The target is a TfoX/Sxy family DNA transformation protein from Bacteroidota.

Target sequence: MNTLSNIKNIGPKTVQMLHDIGISSLEDLLQADYREIKKRLIARGIRPHLNMFYAIEMGLQNRTWHSITEQEKREIQHILGMAE

Starting binder sequence: SEVFTRLFLKLGDVADSGDSRAWRDYEREVDAAVDRGELDAQQLALLKEQSEKLARYYGQFKDPAARELAAALERFRRRLQ

The two are predicted to dock like this:
Amino acid sequence: MNTLSNIKNIGPKTVQMLHDIGISSLEDLLQADYREIKKRLIARGIRPHLNMFYAIEMGLQNRTWHSITEQEKREIQHILGMAE
Amino acid sequence: SEVFTRLFLKLGDVADSGDSRAWRDYEREVDAAVDRGELDAQQLALLKEQSEKLARYYGQFKDPAARELAAALERFRRRLQ
């Protein structure tokens, strides 16, 4: 059973995308470095978007995706070396 | 693990409830899972880290109810030490 489908804010497309890069469980996702996820997506020809990482972080915290703060966004942007 | 996944995701709901009975039941569930060997040290560390993130989120608000939610999360976090 794919435990990723139980995570708030994460729809079937994101679940499949994570599956494709070897992330099939919550534990896989929690252990994954966001930088590594970005790297794997690029290797598969998938353009990484900040909104996906925001949705993942909020889902992990069981918060609605619109609840993310500007500070939390900046932290994720810093980790990924990405800007809006 | 199915048990860890449930307990990890449930933490957010319990925290948002502001309900002391929900906390007692949740803490009992976590303790039982540890006793049955269904949560290991790394999984407990992940619960602790998540409680820290949630406490930081609720603690940024001036609202007294939000501060109480953050305080409950901090008590849970310390319990996992």

All structures and outcomes described here are computational predictions, and none has been tested experimentally.

## Variant 1

The binder substitutions Phe8→Gln + Tyr57→Leu are predicted to impair binding, and the starting design remains the parent sequence. They remove aromatic rings from helices 1 and 3, which may cost packing surface. Neither design can be placed reliably on the target, however, so contacts cannot explain the result.

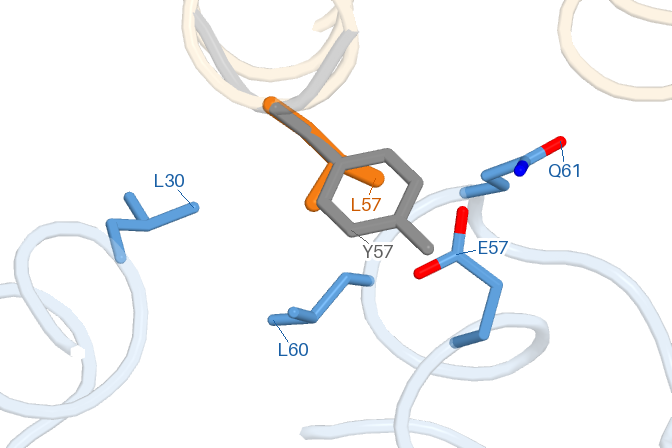
Tyr57→Leu near target Leu30, Glu57, Leu60 and Gln61, with the earlier binder laid onto the new pose, the old side chain gray, the new one orange and target residues blue. Each close-up shows one of several predicted models, with close polar atoms joined by dashes; only those that persist from model to model count as bonds in the text.

## Variant 2

Ser1→Val + Leu46→Ala leaves predicted binding about the same and is not kept. With a nonpolar first residue and a smaller side chain in helix 3, the binder still lacks a well-defined position on the target.

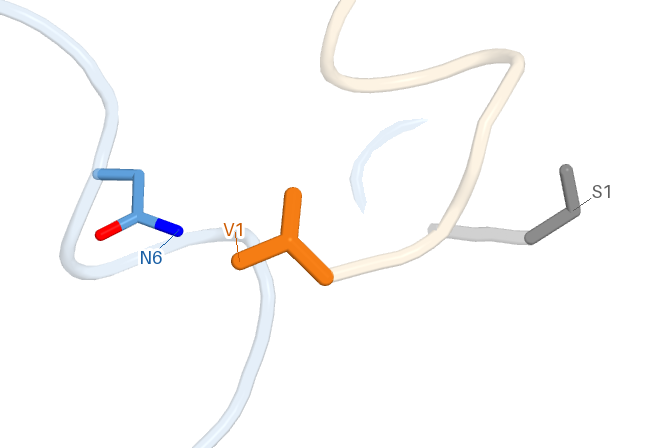
Ser1→Val near target Asn6, with the earlier binder laid onto the new pose.

## Variant 3

Leu46→His is predicted to stabilize the complex and enters the parent sequence. The binder now adopts a definite pose, in which His46 of helix 3 rests against target Leu30. Histidine offers a flat face for packing and polar edges that tolerate water, a combination that may suit this site better than leucine or alanine.

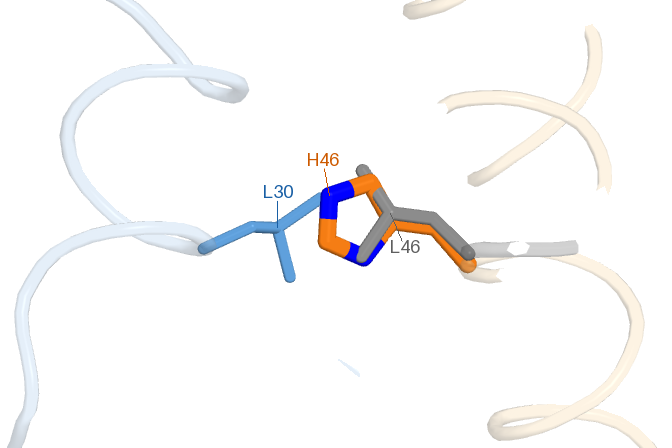
Leu46→His beside target Leu30.

## Variant 4

On its own, Ser1→Val has no appreciable effect on predicted binding, and serine is retained. Binder Ser1 forms a backbone hydrogen bond with target Glu27, whereas valine finds no lasting partner. That bond, at the end of the chain, therefore seems to contribute little.

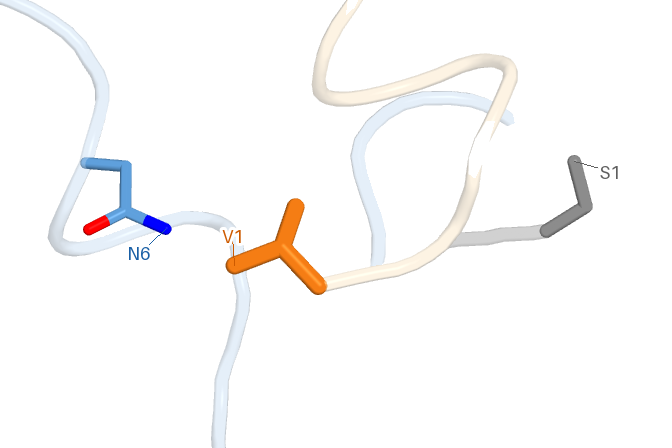
Ser1→Val and target Asn6, with the earlier binder superposed on the new pose.

## Variant 5

With Gln60→Glu, the design is predicted to bind more tightly and becomes the parent sequence. In helix 3, the glutamine only grazes target Thr69, and the glutamate grazes both Thr69 and Gln71. Such marginal contacts do not explain the gain.

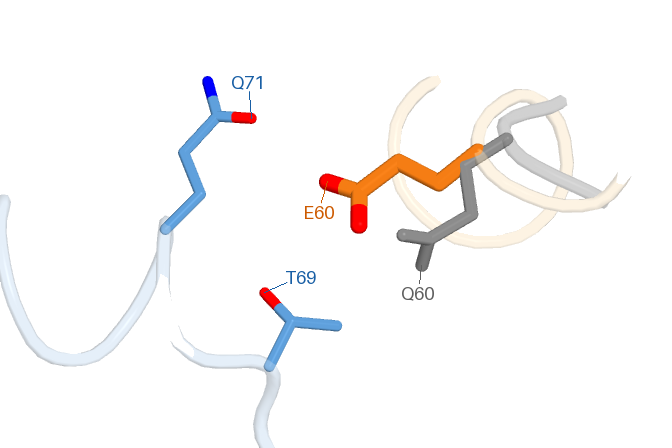
Gln60→Glu near target Thr69 and Gln71.

## Variant 6

Gln43→His is predicted to improve binding and is carried forward. Both side chains form a hydrogen bond from helix 3 to target Glu27, but the histidine also packs against that residue. The closer fit may outweigh the packing lost between binder Lys53 and target Gln61, and between binder Leu54 and target Arg63.

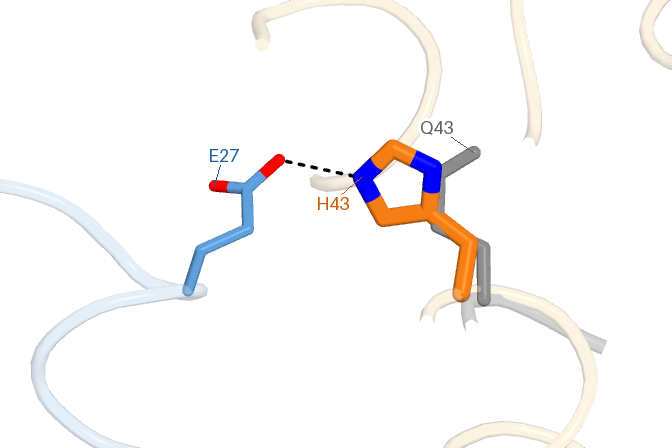
Gln43→His beside target Glu27.

## Variant 7

Phe4→His is predicted to destabilize the complex and is discarded. The phenylalanine in helix 1 lies against target Leu26, Glu27 and Leu30, while histidine exchanges this packing for a hydrogen bond to Glu27. Binder Lys53 regains target Gln61, but binder Thr5 and Leu9 lose their packing on target Thr3 and Asn6, and binder His43 loses its hydrogen bond. The target's leucines probably favor the more hydrophobic ring here.

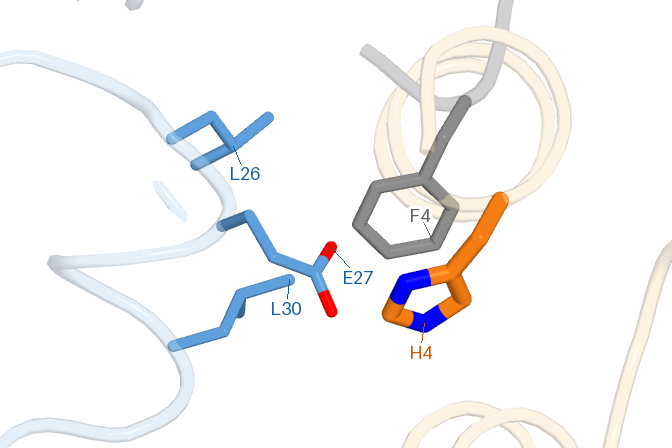
Phe4→His with target Leu26, Glu27 and Leu30.

## Variant 8

The Gln50→Leu variant is predicted to bind more tightly and replaces the parent sequence. This helix 3 position gives up a hydrogen bond to the backbone of target Leu60 but still packs against target Gln61, as binder Lys53 now does again. Binder Thr5 and His43 lose their packing on target Thr3 and Glu27, respectively. Leucine may be cheaper to bury than an amide, whose hydrogen bond need not repay the cost of shedding water.

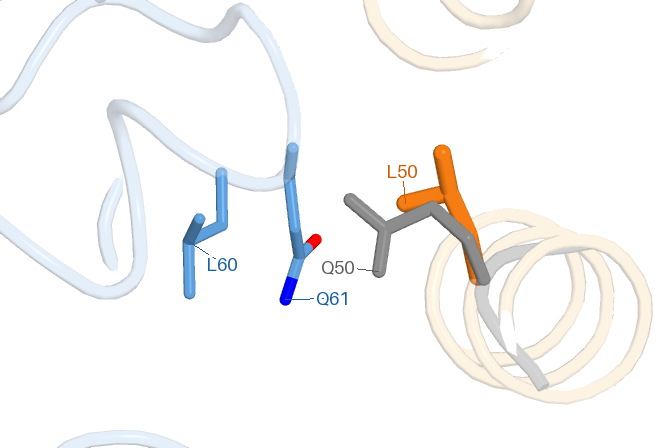
Gln50→Leu beside target Leu60 and Gln61.

## Variant 9

Together, Asp13→Gln + Glu68→Arg are predicted to stabilize the complex, and both are kept. In helix 1, the aspartate's hydrogen bond to target Asn62 gives way to a glancing contact, while position 68 in helix 4 has no persistent partner before or after. Binder Phe4 also loses its packing on target Leu26, and binder Leu9 its backbone hydrogen bond with target Asn62. These losses do not account for the gain, and neither substitution can be credited alone.

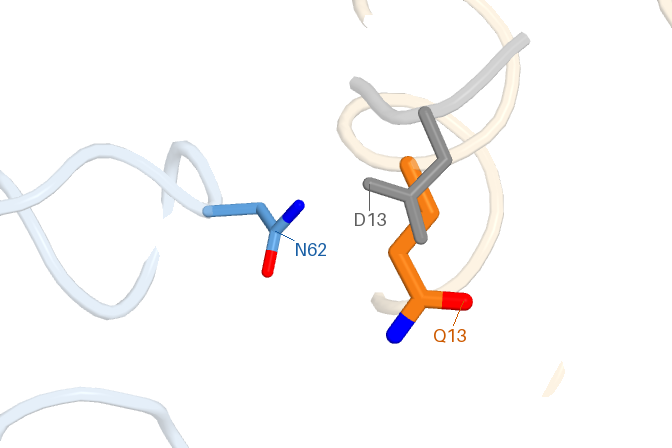
Asp13→Gln near target Asn62.

## Variant 10

Trp23→Met + Phe61→Gln is predicted to improve binding, and the pair joins the parent sequence. Neither binder position, one in helix 2 and the other in a loop, makes steady contact with the target in either design. Any benefit is presumably indirect, perhaps through the binder's own fold.

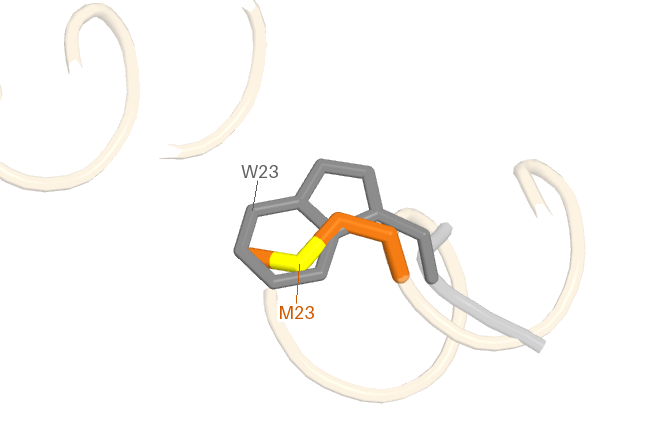
Trp23→Met, with no target residue close enough to be drawn.

## Variant 11

Predicted binding is essentially unchanged by Tyr57→Trp, so tyrosine stays. From helix 3, the tyrosine lies against target Arg63 and Thr69, and the larger tryptophan also reaches target Ser67. The smaller ring apparently supplies most of the useful packing already.

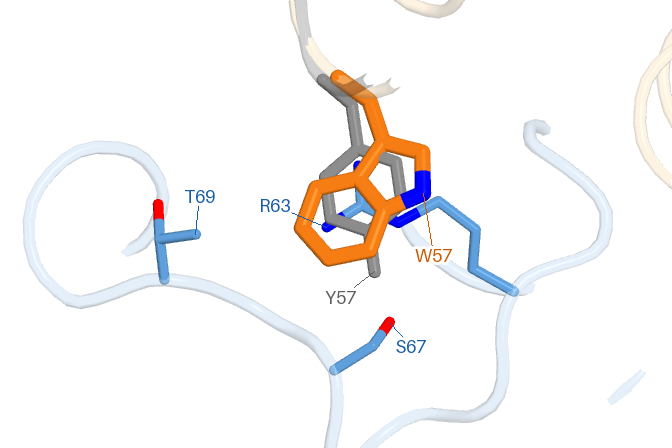
Tyr57→Trp with target Arg63, Ser67 and Thr69.

## Variant 12

Leu54→Gln is predicted to impair binding and is dropped. The leucine in helix 3 packs against target Gln61, whereas glutamine forms a hydrogen bond to that residue's backbone. As at binder position 50, nonpolar packing seems worth more than a polar link to this stretch of target backbone.

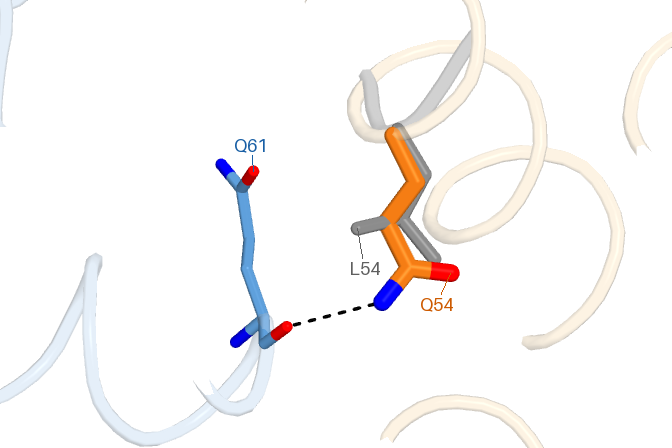
Leu54→Gln beside target Gln61.

## Variant 13

Ser1→Asp + Arg56→Glu is predicted to destabilize the complex severely, and the parent sequence stands. Before the change, binder Ser1 has its backbone hydrogen bond with target Glu27, and Arg56 in helix 3 forms a salt bridge with target Glu75; afterwards, no reliable pose emerges. Each substitution brings a negative charge near a target glutamate, so repulsion is a plausible cause, although their effects cannot be separated.

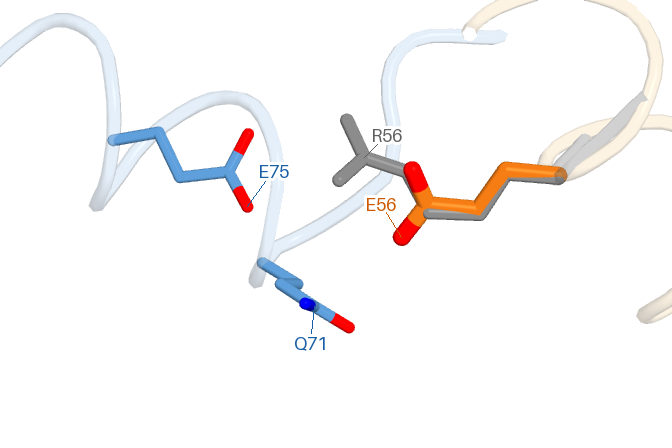
Arg56→Glu near target Gln71 and Glu75, with the variant laid onto the earlier design's pose.

## Variant 14

With Phe4→His + Leu54→Thr, the design is predicted to bind far more weakly and is set aside. In the parent sequence, Phe4 rests on target Glu27 and Leu30, and Leu54 on target Gln61, but the variant's placement is uncertain. Phe4→His alone is less damaging in an earlier background, which suggests that weakening both hydrophobic contacts compounds the loss.

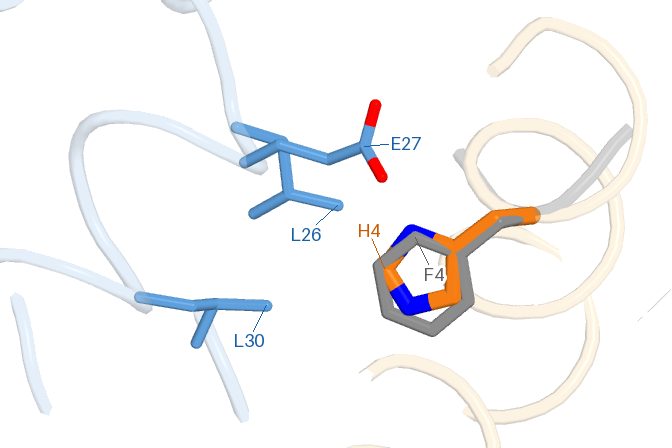
Phe4→His near target Leu26, Glu27 and Leu30, with the variant superposed on the earlier design's pose.

## Variant 15

Gln13→Ser + His46→Ile is predicted to impair binding, and neither is kept. Serine, like glutamine, only brushes target Asn62, while isoleucine makes a fainter contact with target Leu30 than histidine does. Loss of the ring's packing is a possible cause, but binder position 13 may contribute too.

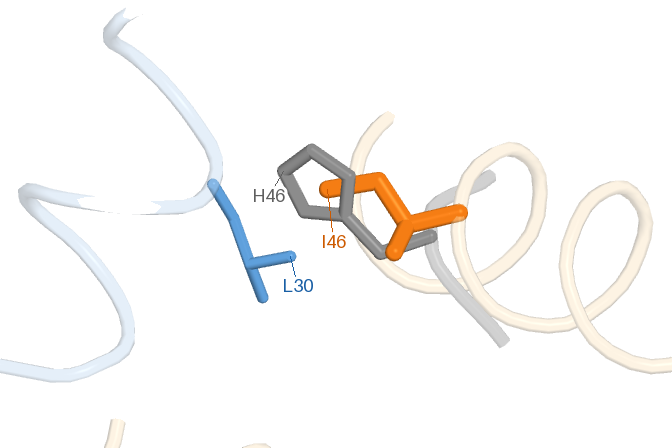
His46→Ile beside target Leu30.

## Variant 16

Leu50→Ala is predicted to destabilize the complex, so leucine remains. Alanine loses the packing against target Gln61, although binder Thr5 regains its contact with target Thr3. Taken with Gln50→Leu, this suggests that the site needs a side chain both nonpolar and long enough to reach the target.

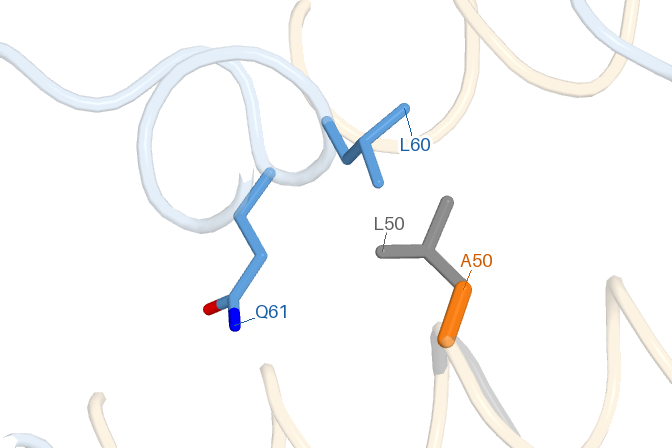
Leu50→Ala near target Leu60 and Gln61.

## Variant 17

The Gln13→Asn variant is predicted to bind more weakly and is not retained. Asparagine keeps the amide on a shorter side chain, and both residues only skim target Asn62. The contacts leave the difference unexplained, though glutamine's greater tendency to form a helix may help helix 1.

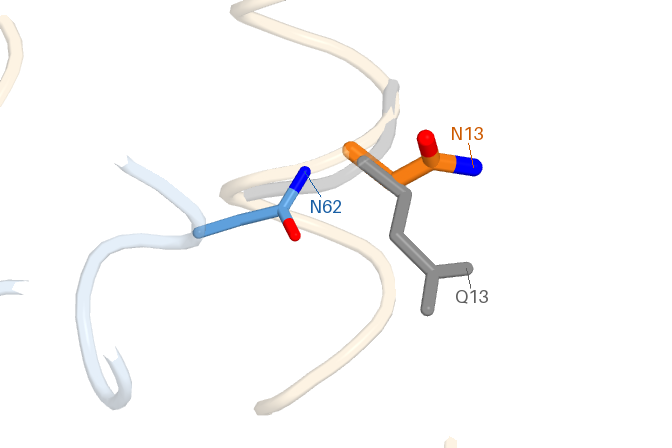
Gln13→Asn near target Asn62.

## Final design and target preferences

The best design overall is variant 10, which is predicted to bind far more tightly than the starting design, through a confidently modelled interface. It carries Asp13→Gln + Trp23→Met + Gln43→His + Leu46→His + Gln50→Leu + Gln60→Glu + Phe61→Gln + Glu68→Arg.

Final binder sequence: SEVFTRLFLKLGQVADSGDSRAMRDYEREVDAAVDRGELDAQHLAHLKELSEKLARYYGEQKDPAARRLAAALERFRRRLQ

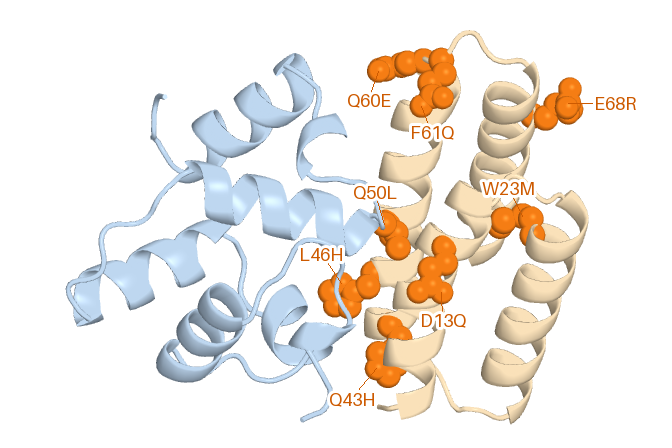
The whole final complex, with the target pale blue, the binder pale orange and side chains that differ from the start as orange spheres.

The predictions favor a binder that engages this target through helices 1 and 3. Around target Leu26, Glu27 and Leu30, they favor rings: hydrophobic Phe4, His46 against Leu30, and His43 hydrogen-bonded to Glu27. Binder Phe8 covers target Leu26, Leu30 and Leu60, and binder Thr5 adds packing on Leu26, though neither is tested in isolation.

Further along helix 3, the predictions favor leucines at positions 50 and 54 against target Gln61, and either tyrosine or tryptophan at 57 against target Arg63 and Thr69. Binder Lys53 and Arg56 supply positive charges for salt bridges with target Glu57 and Glu75, respectively. Binder Gln13 and Glu60 are also preferred, for reasons their contacts do not reveal.

The predictions disfavor trading hydrophobic packing for hydrogen bonds at binder positions 4, 50 and 54, shortening the side chain at 13 or 50, and placing acidic residues at 1 and 56 together, opposite the target's glutamates.